Nanobody design against a Streptosporangiales transcriptional repressor

Target, a transcriptional repressor from Streptosporangiales (possibly a single domain): MIGRVASLVTRRIVEGCGSGHLGLEFAARAGRDEHTRQVLTPMRRDQREGAARSIAEVAERTGVRPAVDLHQAALILHCLTNGLVNEHIANPEAVDAEAVERALTAVLTCLLPPPPSDDPPRS

Starting nanobody, numbered sequentially along the chain: QVQLVETGGGLVQAGGSLRLSCATSGFIDELSRMGWYRQAPGKERELVASISSGGSAIYADSVKGRFTISRDNAKNTISLEMNSLKPDDTAVYYCNISEIFLPFLQNWGQGTQVTVSS

In silico complex, binder last:
Amino acid sequence: MIGRVASLVTRRIVEGCGSGHLGLEFAARAGRDEHTRQVLTPMRRDQREGAARSIAEVAERTGVRPAVDLHQAALILHCLTNGLVNEHIANPEAVDAEAVERALTAVLTCLLPPPPSDDPPRS
Amino acid sequence: QVQLVETGGGLVQAGGSLRLSCATSGFIDELSRMGWYRQAPGKERELVASISSGGSAIYADSVKGRFTISRDNAKNTISLEMNSLKPDDTAVYYCNISEIFLPFLQNWGQGTQVTVSS
């Protein structure tokens, strides 16, 4: 599950960097423009809520217990993917698909650890 | 690139019904979240309903019980069935596809006007 998610997200970051660039510019404008902020703020809140609900759905179906609150996990993942887009745009040769996938895999594994083994104390 | 085309908008009397459809020309996968947003004149664009790949739906409080979102992955379409329409539902309705882990990579349709008269 984590490997497939990391691979799919990596492809979208590497193949969709033009769209990611526009998203980063929009966010930067929101810091200086009240109208832009008024559009962005509720949109990002809705996106985080949707992501949290999707993470919960995955957790229930797979038995994974998220390591942190679901909204916190969604925020962390959104910040990570945003940062990876920015780093890939800035230096695509150094922050390539392999580097992006490794970062996603590491963070996803921390946030969504596999269920503990059913391995009670051995004699 | 994903392209989205909304259909089904129009003029309807209060208490009536409409069904919006959104045809997509791109890939929809288990990491996609699809939704409908609306924007009335002078107001912020707001979420109406969204649905995950697993069928889990979120609705704005103002439309719960009246609107139903659905997706058909085989036909690459999403739909919004709107019942018991009120004048306050008057807005341009936009179809949206986003990735649950890539919020800045979003695709929007051009919008379809829904007008509810008393």

All structures and binding outcomes here were computed, and none was measured.

1. F101L/P103F was predicted to bind more weakly than the starting design, which stayed the reference. In the binder's CDR3, F101 had rested against the target's V5, V9, I55 and L77, and P103 against Q47 and H78. The mutant could not be placed reliably on the target, leaving the cause unclear.

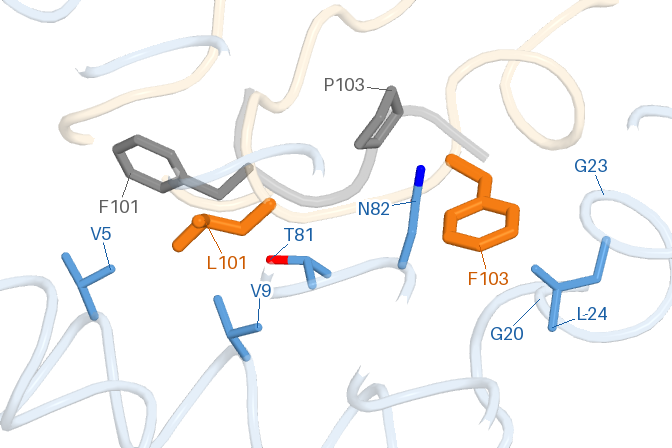
F101L/P103F near target V5, V9, T81 and N82, with old side chains gray, new ones orange and target residues blue. Only one of the repeated predictions is pictured each time, with dashes for its possible hydrogen bonds; the discussion ignores those that don't recur across predictions.

2. F104L/Q106R underperformed in silico. The CDR3 ring of F104 had lain against target G23, L24, A27, R44 and N82, while Q106 hydrogen-bonded to target Q47. Leucine offers less surface and arginine adds charge, but no dependable complex emerged to show which mattered.

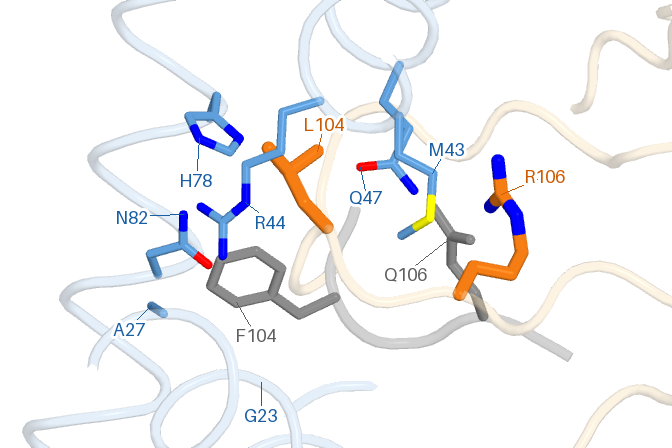
F104L/Q106R with target G23, A27, R44 and Q47.

3. With F101V/L102N, computed binding went down and the binder's position became uncertain. L102, in CDR3, had contacted target V9, R12, I13 and T81. Shrinking one hydrophobic side chain and making its neighbor polar plausibly left this largely nonpolar patch poorly covered.

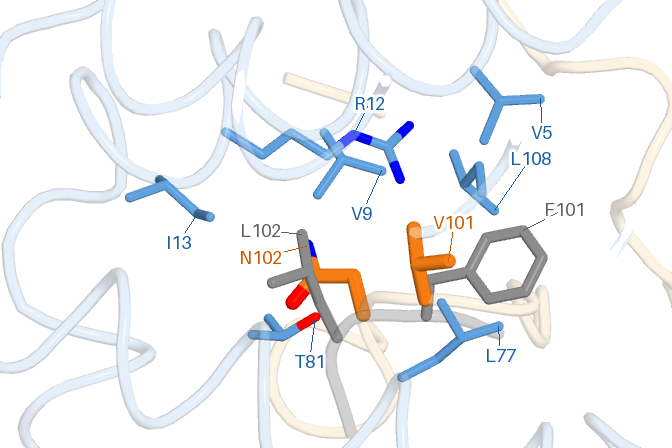
F101V/L102N with target V5, V9, I13 and L77.

4. F27H/L102K was predicted to diminish binding sharply and gave no credible binding mode. F27, in CDR1, had only grazed target R12. Lysine at 102 would bring a positive charge close to that arginine and to hydrophobic V9 and I13, a likely but unisolated cause.

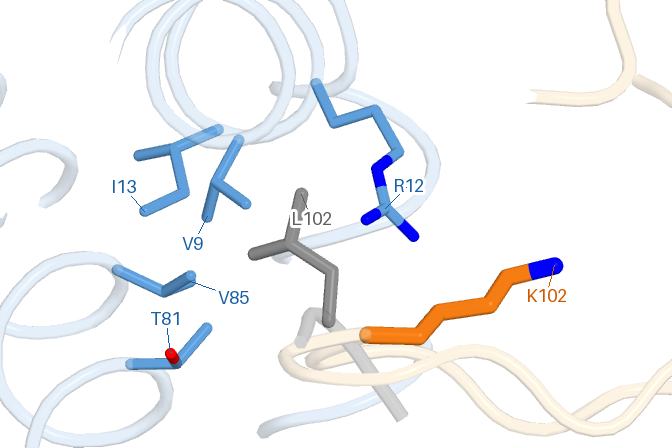
L102K with target V9, R12 and I13.

5. G54Y/F104M left computed binding about level. In CDR2, tyrosine leaned on target E57 and R61, which glycine had hardly reached. Methionine kept target G23, L24 and N82 but lost A27 and R44, while binder F27 gained contact with R11 and R12. Gains and losses may have cancelled, and the reference was kept.

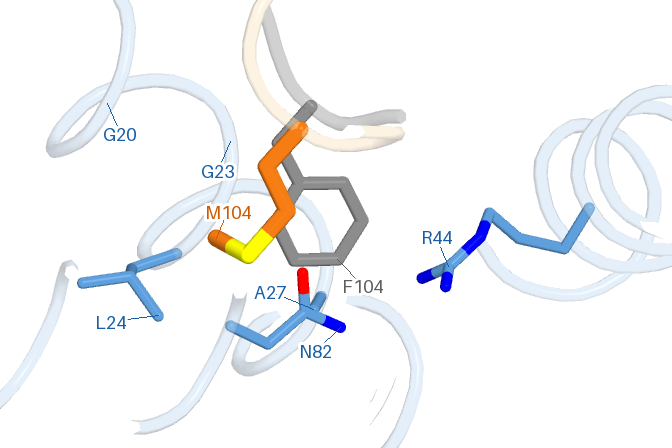
F104M with target G23, L24, A27, R44 and N82.

6. L102H/F104S performed much like the reference in silico and was not adopted. Histidine retained target R12 and T81 but lost V9 and I13. Serine touched target G23 and hydrogen-bonded to N82, and binder F27 and P103 picked up contacts. Polar residues could apparently be accommodated here, perhaps through such compensation.

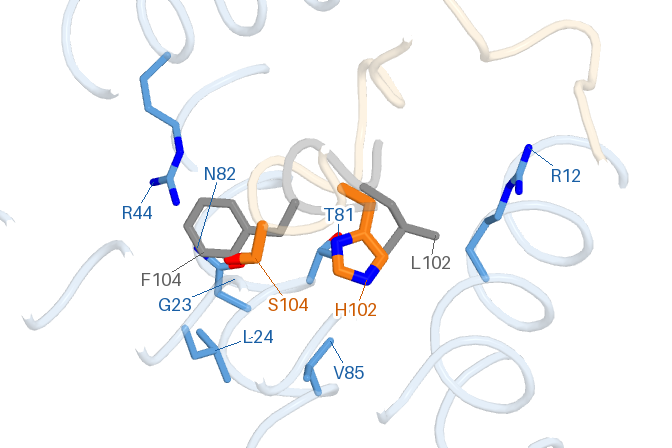
L102H/F104S with target R12, G23, T81 and N82.

7. E99H/P103F was predicted to bind more tightly and became the reference. In CDR3, histidine gave up the E99 salt bridge to target R12 and only brushed V9 and R12. F103 kept the backbone hydrogen bond to target Q47 and laid its ring against R44, Q47 and N82. Binder S56, I58 and I100 gained contacts, although F101 lost target V5 and V9, and L102 lost V9. Broader packing may have outweighed these losses, but neither swap was tested alone.

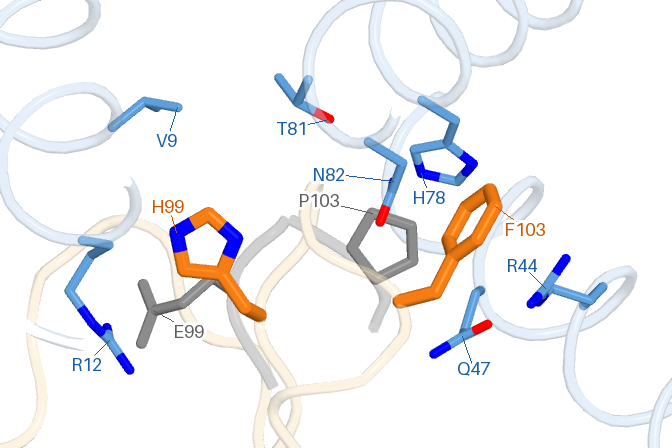
E99H/P103F with target R12, R44, Q47 and N82.

8. The modelled interface deteriorated with F103I/F104M. Isoleucine preserved the contacts of F103 and added target H78. Methionine touched only N82, whereas F104 in this reference covered target S19, G20, G23 and V85. That lost coverage was a plausible cause, though methionine had been tolerated in mutant 5, with different neighbors.

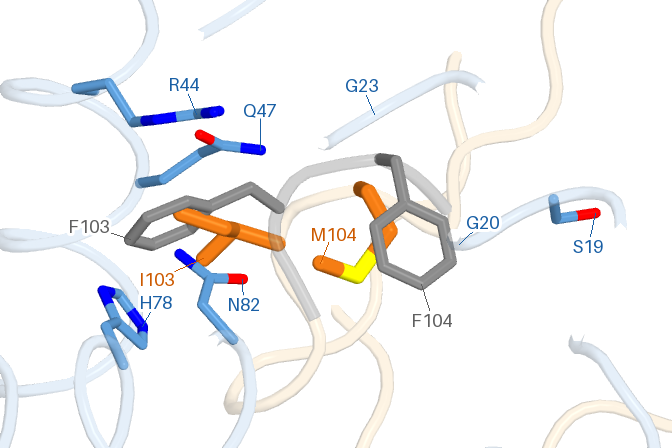
F103I/F104M with target S19, G20, G23, R44 and Q47.

9. I58N/F103A made little difference to predicted binding, so the reference stood. In CDR2, asparagine traded contact with target E49 for a hydrogen bond to R53. Alanine lost target R44 and N82 but touched H78 and kept the backbone bond to Q47. The ring at 103 thus seemed dispensable here, possibly because of new bonds, including one from binder S56 to target E57.

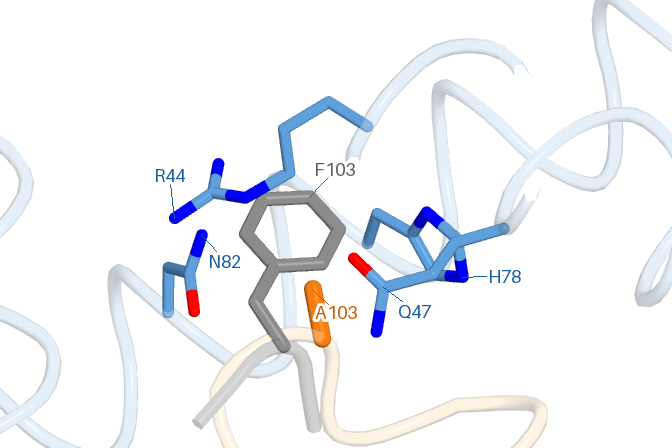
F103A with target R44, Q47, H78 and N82.

10. Computed binding went down with F101L/L102V. L101 reached target V9 and kept L77 and the backbone bond to T81, but lost contact with H78 and the backbone bond to N82. Valine touched only target T81, apparently too short to reach R12 and I13 as L102 had.

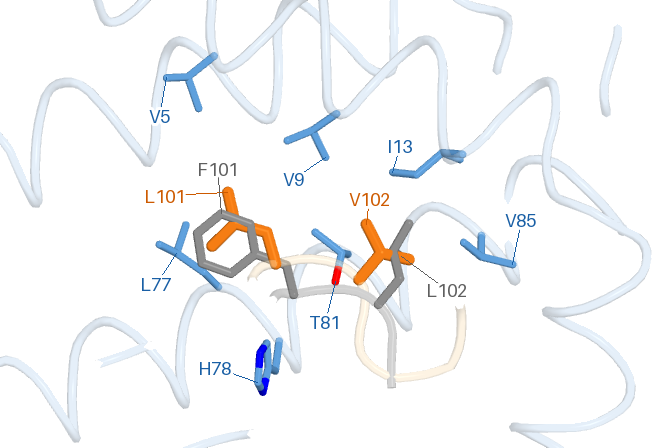
F101L/L102V with target V9, I13, L77 and T81.

11. H99N/F101L was roughly neutral in silico and was not kept. Asparagine, like histidine, merely skimmed target R12. L101 made the same contacts as in mutant 10, while the retained L102 regained target V9. The comparison suggested that valine at 102 had been the main problem there.

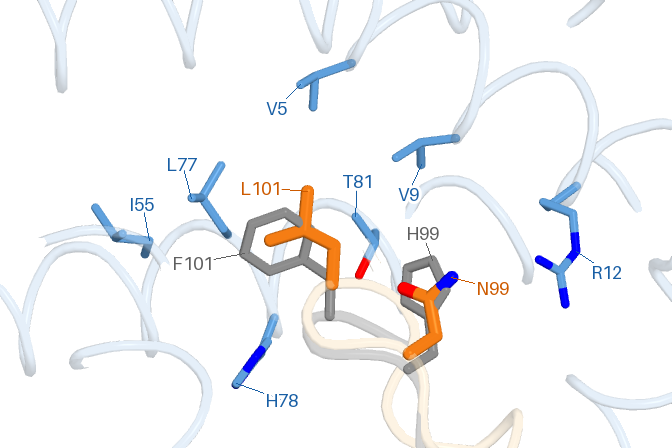
H99N/F101L with target V9, R12, L77 and T81.

12. G54D/F104G was predicted to bind far more weakly, with no trustworthy placement. Glycine removed the ring covering target S19, G20, G23 and V85 and may have loosened CDR3. Aspartate at binder position 54 put a negative charge near target E57. Either could have been costly.

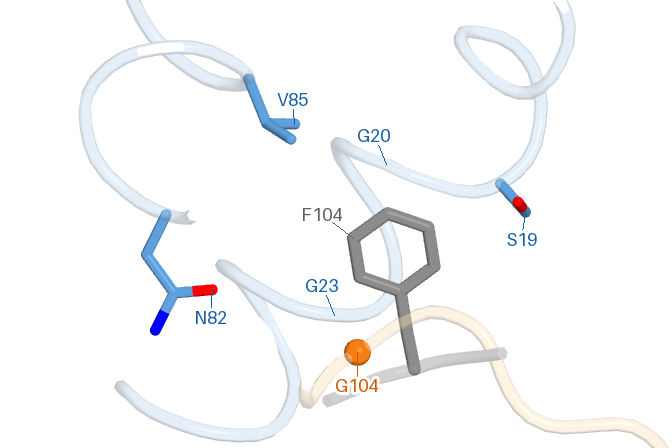
F104G with target S19, G20, G23 and V85.

13. S52M/F104L underperformed badly in silico and did not settle into a defined complex. In CDR2, S52 had hydrogen-bonded to target E57, a role the bulkier, nonpolar methionine is ill suited to. Leucine again replaced the ring at 104, so the blame could not be divided.

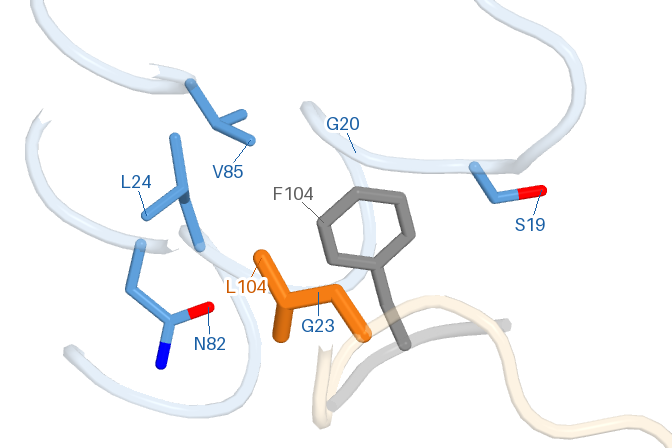
F104L with target S19, G20, G23 and V85.

14. E30N/F101L was predicted to boost binding and became the reference. In CDR1, E30 had contacted target L8 and formed a salt bridge with R4, whereas asparagine held no lasting contact, and binder L31 also let go of L8. L101 again met target V9 and L77, L102 regained V9, and binder F104 and L105 both reached target C17. Since F101L had brought no gain with other partners, releasing CDR1 may have let CDR3 seat better, though E30N was never tested alone.

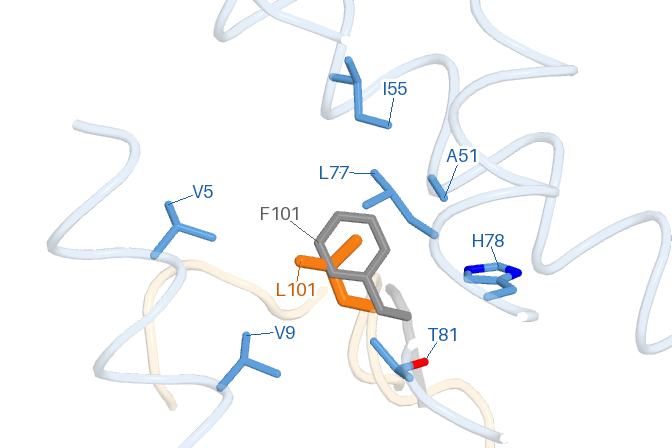
F101L with target V9, L77, H78 and T81.

15. With L31Y/R33W, computed binding fell steeply and no convincing complex formed. In CDR1, L31 had touched target V5, while R33 lay against target G50 and hydrogen-bonded to S54. The bulky rings may not have fitted against these helices, and tryptophan probably could not reproduce that bond.

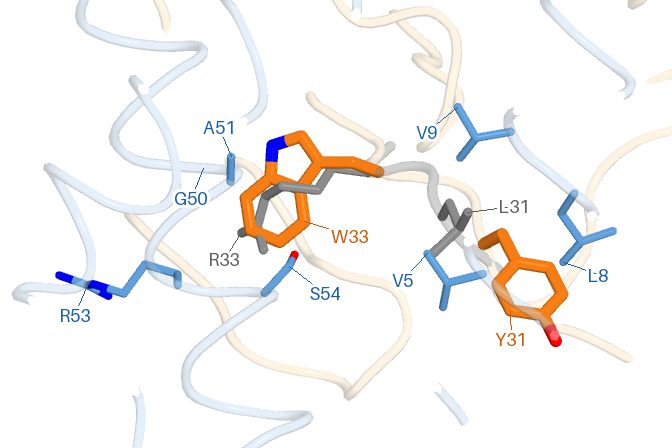
L31Y/R33W laid onto the reference pose, with target V5, G50 and S54.

16. The modelled interface deteriorated severely with L31I/Q106W. Isoleucine lost target V5. Tryptophan, replacing a glutamine that had only skirted target M43 and Q47, met G23 and F26. The binder shifted, losing the hydrogen bonds from R33 to target S54 and from S52 to target E57. The new aromatic contact may have favored a poorer overall orientation.

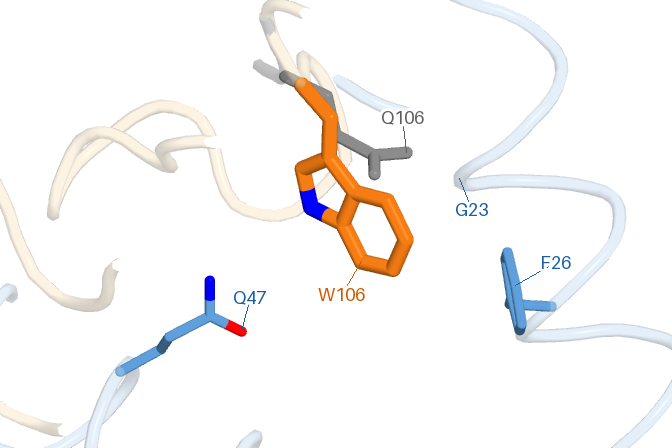
Q106W with target G23, F26 and Q47, the old binder laid onto the new pose.

17. R33M/G54D was predicted to diminish binding greatly, and the binder's placement was unresolved. Methionine removed the arginine group that had bonded to target S54, and aspartate again risked repulsion from target E57. Each position had also been changed in another large loss, so neither could be singled out.

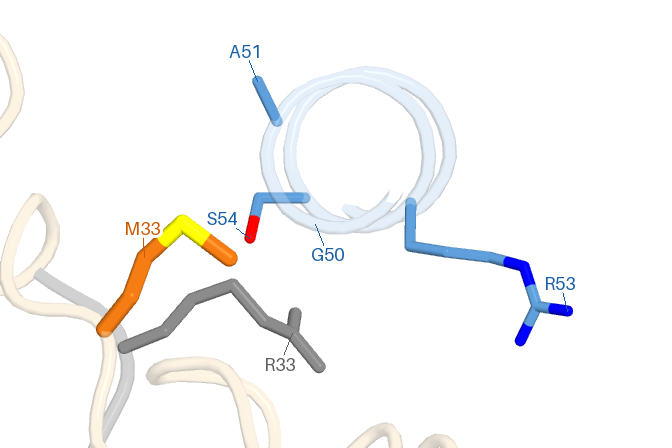
R33M laid onto the reference pose, with target G50, R53 and S54.

The best design was mutant 14, carrying E30N/E99H/F101L/P103F. It was predicted to bind far more tightly than the start, with moderate confidence in its modelled interface.

Final sequence: QVQLVETGGGLVQAGGSLRLSCATSGFIDNLSRMGWYRQAPGKERELVASISSGGSAIYADSVKGRFTISRDNAKNTISLEMNSLKPDDTAVYYCNISHILLFFLQNWGQGTQVTVSS

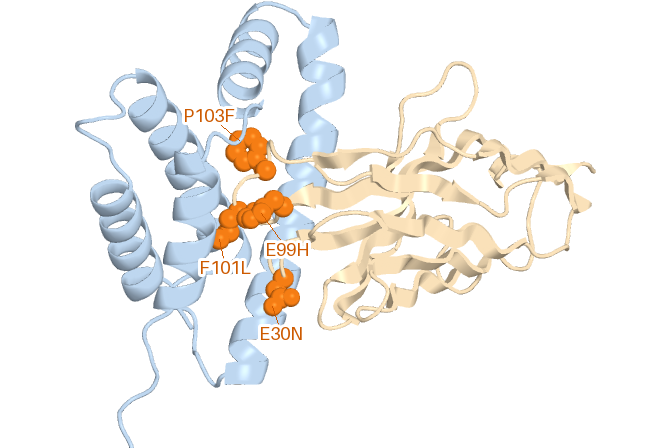
The final complex, with the target pale blue, the binder pale orange and the side chains changed from the start as orange spheres.

The predictions favored a hydrophobic CDR3 spanning I100 to L105, with backbone hydrogen bonds from binder positions 100, 101 and 103 to target H78, T81 and Q47. Leucine or phenylalanine suited 101, by target L77. Leucine at 102 reached target V9, R12 and I13, and phenylalanine at 104 covered C17, S19, G20 and V85. Position 103 carried phenylalanine against target R44 and N82, but tolerated alanine in one pairing.

Around this core, the favored design kept binder L31 on target V5, D29 paired with target R12, and the side-chain hydrogen bonds from R33 to target S54 and S52 to target E57. The salt bridges of binder E30 and E99 appeared expendable. Because every swap came with a partner, the cautions are tentative: the predictions disfavored valine, asparagine or lysine at 102, leucine or glycine at 104, aspartate at 54, arginine or tryptophan at 106, and the replacements tried at 31, 33 and 52.